Editing a nanobody against a bacterial acetyltransferase

The target was a bacterial acetyltransferase: MNANVITADIRYTDWLISHDPHVPAHWVKRCLSAGEYIITLTDAEPAGFLRYSWFWGVIPYMDMIWVIPQYRRRGIGGLLFQRWETAMREQQATQLMTSSVADEKEPQQFHRSNGFREAGAISFGKFQPQSEVFLIKDL

The starting nanobody, numbered sequentially along its chain, was: EVQLVESGGGQVETGGSLRLSCQASGSFSEFTNLAWFRQRPGKEREFVATIDLFGPTETYGSSVKGRFTISRDNAKSTVYLQMNSLKPEDTAVYYCYAGRFRRPSWGQGTQVTVSS

Co-folded model of the target and the binder:
């Protein structure tokens, strides 16, 4: 099954607010207006997304990658990442960044399998008791 | 760990109203947003209404805009959903949600059933 990957537009606002609750709705709308959501469509239905931003304006930062549970383990996460990396290389990026919570092993394994290496950790104190592990990939 | 407990669900006829409440075990100051989600029979979970920490911005799902109102009482650590002009398609389990970076909190859900 080949998933179609596109930059999301306002048609997907409600779907993204529903499936990306980790950020406030105004941030979902901001990312949409900036073209900073990539989504997969399976049979014209959204199946997953990648939300990103530009750390310091120059380092693409994968904020969140997520796939509907019924489509997991079918390569959709990898496809989202590969298409994002390709787009960022076309925009002349020379490094990628991402992060995950220190005690969440599956996201860290996904990032390592895509060529990221650990680059440090940050404690956010009361907002997140577990450290956030930051990872980088040189392009 | 913050616990969220919903109440106020039940059965109501088409055109009726219900008010849902969600009590948090801690202060809302730890959260980035508060919301109600629902899961209709045979459908995936979807947002109903959300209120952002940074400003008084409320966002409503297109199917409930104009009929539902989200509100909060910070002193009581409670978020509300006023549901008016209810329709059979509003039948769902409604979940309270509190966003906090990577570790959000979800309630257990409360059933709303709208009969014809």
């Amino acid at each position: 099954m080949n998933a179609n990957v596109i930059t999301a537009d306002i048609r997907y606002t409600d779907w993204l607010i529903s499936h990306d609750p980790h950020v406030p709705a105004h941030w979902v709308k901001r990312c949409l207006s900036a073209g900073e959501y990539i989504i997969t469509l399976t049979d014209a239905e959204p199946a997953g997304f990648l939300r990103y931003s530009w750390f310091w304006g120059v380092i693409p930062y994968m904020d969140m990658i997520w796939v509907i549970p019924q489509y997991r383990r079918r390569g959709i996460g990898g496809l989202l990442f590969q298409r994002w990396e390709t787009a960022m290389r076309e925009q002349q990026a020379t490094q990628l960044m991402t992060s995950s919570v220190a005690d969440e092993k599956e996201p860290q394994q996904f990032h390592r399998s895509n060529g990221f290496r650990e680059a440090g950790a940050i404690s956010f104190g009361k907002f997140q008791p577990q450290s956030e592990v930051f990872l980088i990939k040189d392009l | 760990e913050v616990q969220l407990v919903e109440s106020g669900g039940g059965q109501v006829e088409t055109g009726g109203s219900l008010r849902l409440s969600c009590q948090a075990s801690g202060s809302f100051s730890e959260f980035t947003n508060l919301a109600w989600f629902r899961q209709r029979p045979g459908k995936e979970r979807e947002f109903v209404a959300t209120i952002d920490l940074f400003g008084p911005t409320e966002t409503y799902g297109s199917s409930v805009k104009g009929r539902f109102t989200i509100s909060r009482d910070n002193a009581k650590s409670t978020v509300y959903l006023q549901m008016n002009s209810l329709k059979p398609e509003d039948t769902a389990v409604y979940y309270c949600y509190a966003g906090r970076f990577r570790r959000p909190s979800w309630g257990q859900g409360t059933q709303v059933t709208v009969s014809s």

All structures and binding effects were computed with a model, and none was measured.

The first mutant was D52E+T59A, in CDR2. D52 lay against target P24 and H26 and hydrogen-bonded to the backbone of A25 and H26, while T59 touched target A25 and bonded to K29. Following these edits, predicted binding was reduced, and the starting design remained the reference, the best design so far. The mutant could not be placed reliably on the target. Glutamate may have overshot the backbone that aspartate reached, though alanine also lacked the hydroxyl for K29.

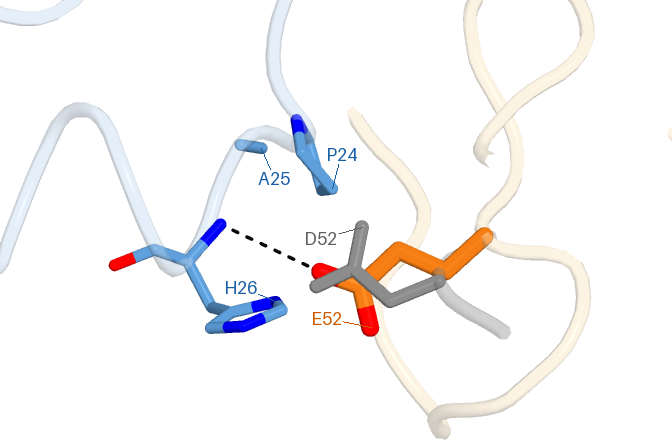
D52E beside target P24, A25 and H26, with the old side chain gray, the new one orange and target residues blue. Each close-up shows one of several predicted models, with close polar atoms joined by dashes; the description keeps to bonds found in a majority of the models.

D52N+R100L changed the same aspartate along with a CDR3 arginine that grazed target F127. In terms of predicted binding, this was a step backward from the reference. No dependable pose emerged. Asparagine kept aspartate's size without its charge, which may matter near the start of a target helix, but R100L could equally have been responsible.

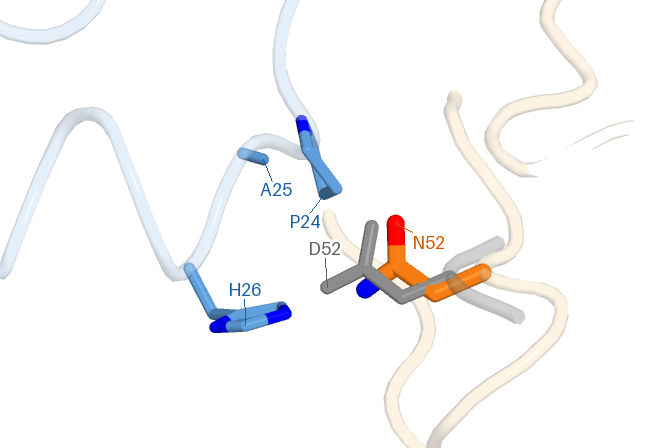
D52N near target P24, A25 and H26.

R102L replaced a CDR3 arginine that formed a salt bridge with target E132, hydrogen-bonded to S99 and the D63 backbone, and rested on V101 and Q128. With this edit, the nanobody ended up binding far worse in the model. Its position became uncertain, presumably because a short, nonpolar leucine could replace neither arginine's reach nor its charge.

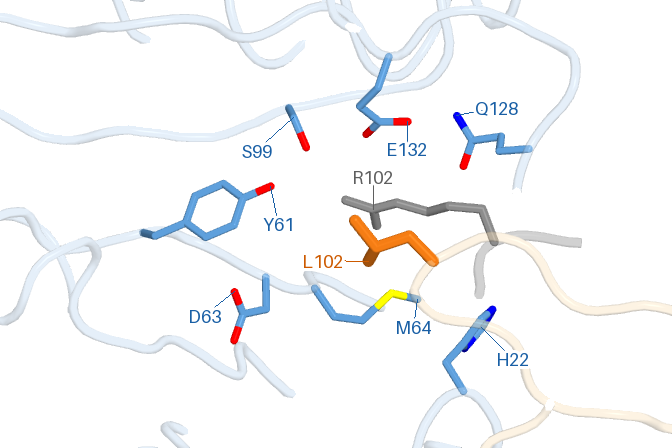
R102L among target residues including D63, S99, Q128 and E132.

P104K changed a CDR3 proline that sat against target H22. Versus the reference, this mutant was predicted to be the stronger binder, and it was carried forward. Lysine still touched H22 and added a hydrogen bond that proline could not donate, while binder T59 settled against target K29. These gains apparently outweighed R102 losing its contacts with target D63, S99 and V101.

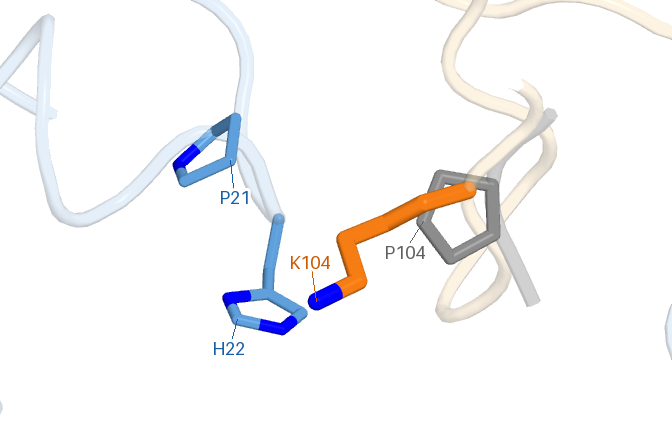
P104K beside target P21 and H22.

T32N+N33V altered CDR1, where T32 brushed target P24 and N33 leaned on it. Once the pair was introduced, the nanobody became a tighter binder in the model, and both edits were kept. N32 made no lasting contact, while V33 stayed on P24. Binder R100 now packed against target F127 and R102 against target V101, although T59, F101 and K104 each lost some packing. Valine plausibly suited the nonpolar proline ring better, but neither edit was tested alone.

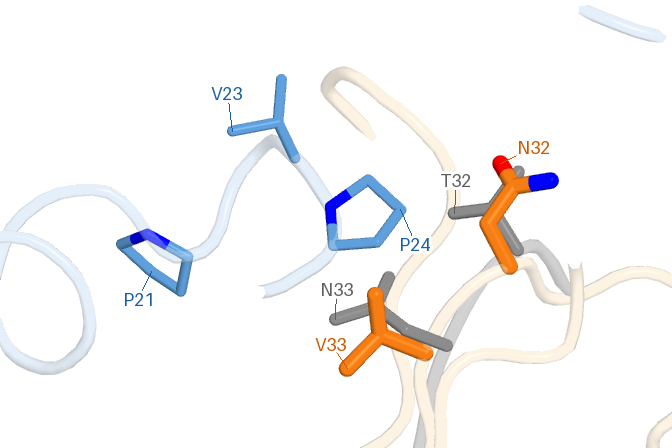
T32N+N33V near target P21, V23 and P24.

E30D+R103V changed a CDR1 and a CDR3 residue, neither in steady contact with the target in the reference. Following these edits, computed binding was reduced. D30 grazed target K126 and F127, and V103 grazed F127. Binder R102 and K104 gained packing, while D52 lost its packing against target A25. These shifts offered no clear explanation.

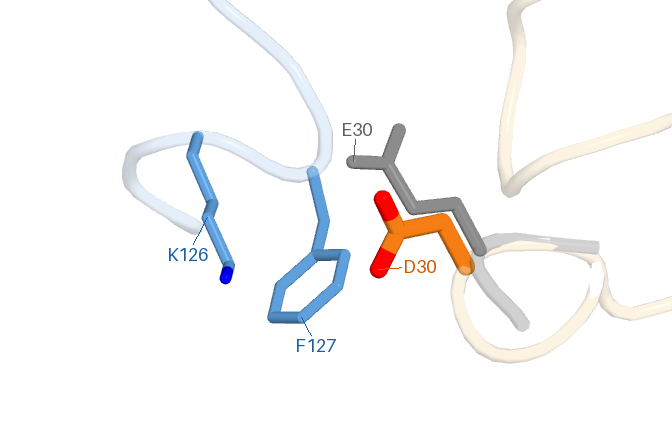
E30D near target K126 and F127.

V33A+R102Q shortened the valine on target P24 and replaced the arginine that touched target V101 and paired with E132. In terms of modelled binding, this was a large step backward, and no reliable complex was obtained. Glutamine's inability to form the salt bridge would fit the earlier leucine result, though alanine may also have covered P24 less well.

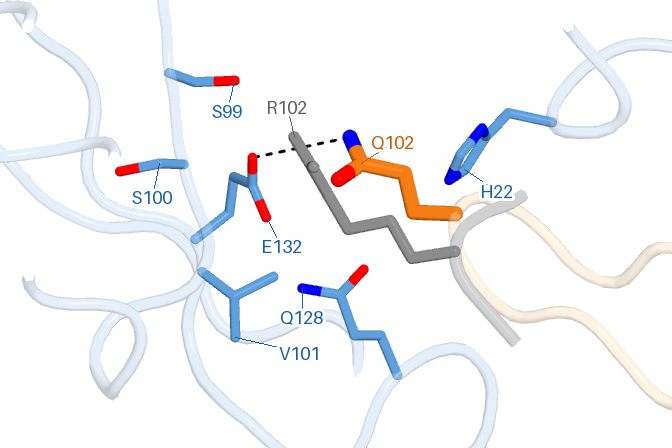
R102Q among target residues including S99, V101, Q128 and E132.

D52Q+F101W changed the aspartate held against target P24, A25 and H26, plus a CDR3 phenylalanine lying on target F127. As for this mutant, it ended up binding far worse in the prediction, with no trustworthy pose. Glutamine was both longer than aspartate and neutral, and tryptophan may have been too bulky; their effects could not be separated.

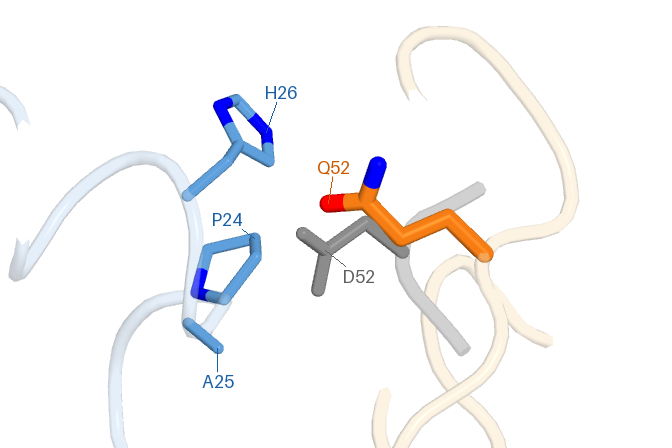
D52Q beside target P24, A25 and H26.

R103V was then made alone, at an arginine with no stable target partner in the reference. Versus that reference, it was predicted to be the weaker binder. Valine found no partner either. Binder R102 regained its bond to target S99 and K104 its packing on H22, but D52 lost its backbone bonds to target A25 and H26 and its packing on A25. The cost therefore seemed indirect, and this edit might also have accounted for the E30D+R103V result.

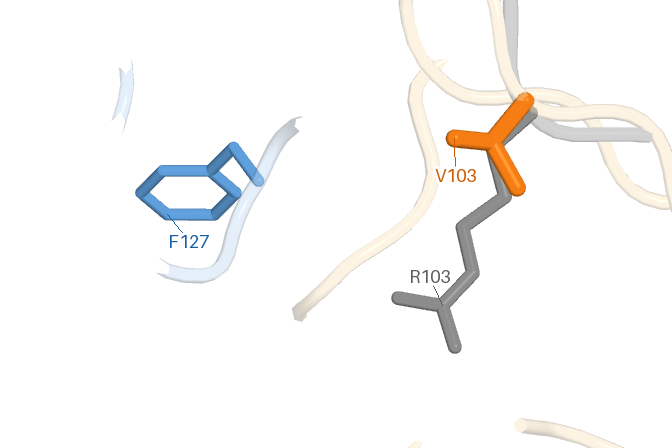
R103V with target F127.

E30D+G55L combined the CDR1 edit with one at a CDR2 glycine; neither old residue consistently touched the target. Once they were introduced, the nanobody became a tighter binder by prediction, and this mutant became the reference. D30 made no steady contact, but L55 lay against target H26, while D52 lost packing on A25. Leucine's added surface against the histidine ring was the likelier explanation, though it was not isolated.

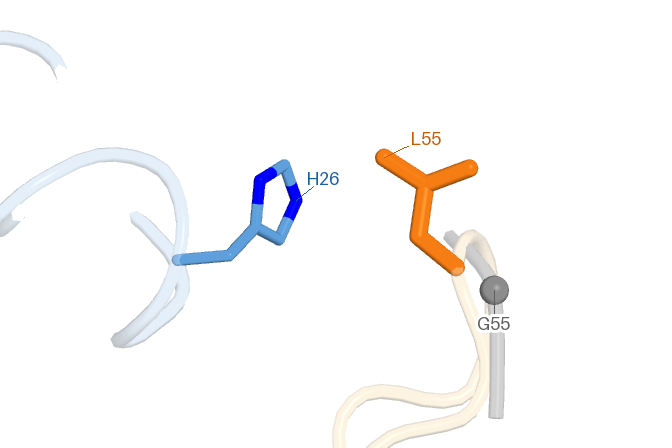
G55L beside target H26.

F54L+Y97F changed a CDR2 phenylalanine without a regular contact and a CDR3 tyrosine that hydrogen-bonded to the backbone of target P21. In terms of predicted binding, the pair was an improvement over the reference, and both were retained. L54 stayed out of contact, and F97 packed against P21. A plain ring on proline may have served better than a hydroxyl that had to shed water to bond, or L54 may have helped indirectly.

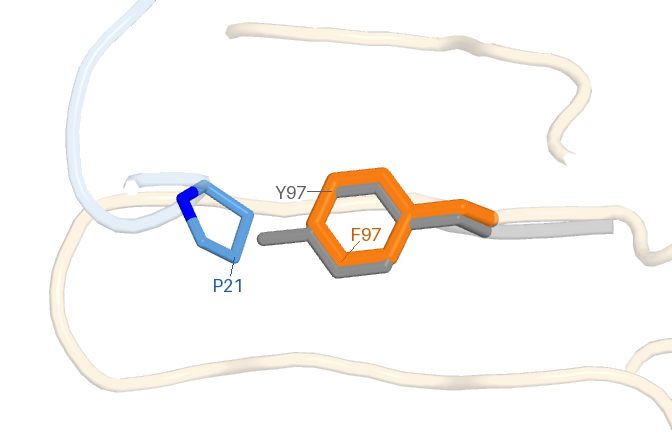
Y97F beside target P21.

L53V+F97Y shortened a CDR2 leucine with no persistent contact and restored the hydroxyl to the ring on target P21. With these edits, the nanobody ended up binding far worse in the model. V53 made no steady contact, and Y97 both touched P21 and bonded to its backbone. However, binder F101 lost its packing and backbone bond with target H22, and R102 lost its bond to Q128. The hydroxyl may have displaced CDR3, although the branched valine could also have disturbed CDR2.

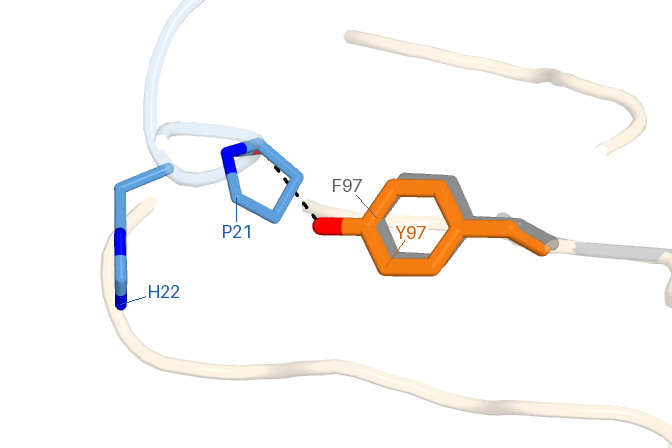
F97Y near target P21 and H22.

F101H+R102L changed two CDR3 neighbours: F101 contacted target H22 and F127, and R102 engaged target V101, Q128 and E132. Versus the reference, this mutant was expected to be the weaker binder. H101 kept F127 and bonded to Q128 but left H22, while L102 merely rested on Q128. Losing the salt bridge again seemed costly, perhaps compounded by the loss at H22.

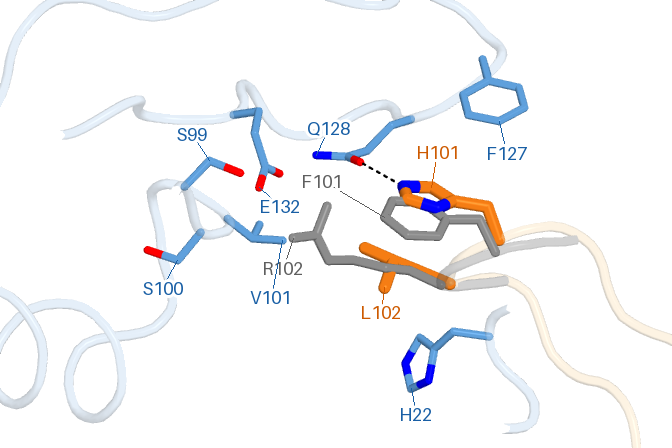
F101H+R102L among target residues including H22, F127, Q128 and E132.

D52G+R102N removed the side chain bonded to target H26 and replaced the arginine paired with target E132. Once both edits were introduced, the nanobody became a far weaker binder in the calculation, and its placement was unresolved. Probably glycine offered H26 too little, or asparagine lacked the length and charge for E132, or both.

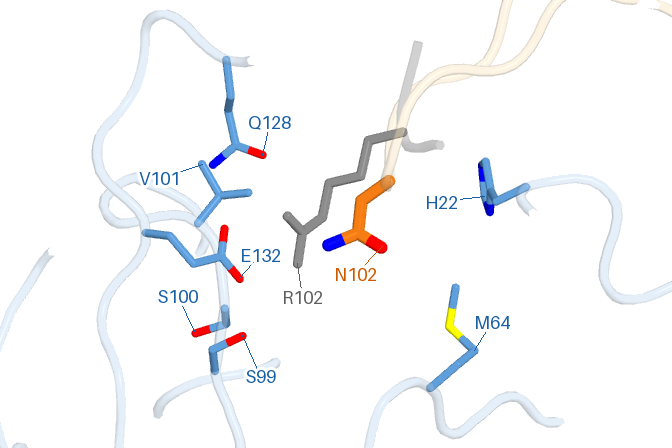
R102N among target residues including S99, V101, Q128 and E132.

R100L, on its own, replaced an arginine that by now lay along target F127 and hydrogen-bonded to its backbone. Following this edit, predicted binding was greatly reduced. Leucine still touched F127 but could not make the bond. Binder F101 also lost its hold on target H22 and R102 its bond to Q128, although K104 regained packing on H22. Arginine thus appeared to help position the neighbouring CDR3 residues.

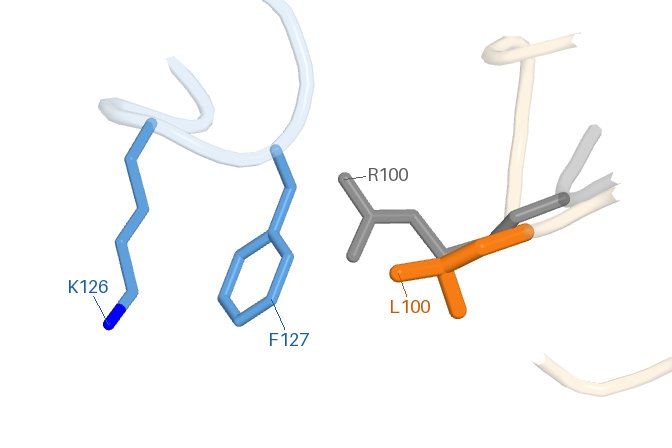
R100L beside target K126 and F127.

The best design overall carried E30D+T32N+N33V+F54L+G55L+Y97F+P104K. It was predicted to bind far better than the start, with a confidently modelled interface.

Its sequence was: EVQLVESGGGQVETGGSLRLSCQASGSFSDFNVLAWFRQRPGKEREFVATIDLLLPTETYGSSVKGRFTISRDNAKSTVYLQMNSLKPEDTAVYYCFAGRFRRKSWGQGTQVTVSS

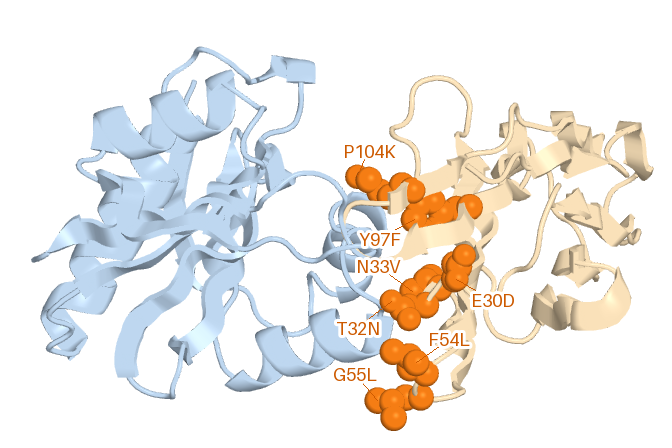
The final complex, with the target pale blue, the binder pale orange and side chains that differ from the start as orange spheres.

For this target, the predictions favored a CDR3 with long, positively charged hydrogen-bond donors at two positions: R100 for the backbone of target F127, and R102 for target E132 and Q128. Single edits supported both. Between them, binder F101 spanned target H22 and F127. In CDR2 the predictions favored the short, acidic D52 at target H26, though every replacement there came with a second edit. Binder T59 rested on target A25, and the unedited framework residues F37, E44, F47 and S62 covered the target helix bearing D14, I17, S18 and H19.

Around these contacts, the favored designs set nonpolar side chains against target rings: V33 on P24, L55 on H26 and F97 on P21, each introduced as half of a pair. Lysine was preferred to proline at binder position 104, although its H22 contact did not persist. The predictions argued against shortening or neutralizing the CDR3 arginines, even R103, which lacked a steady partner, and against the combinations that replaced D52 or F101 or joined V53 with Y97.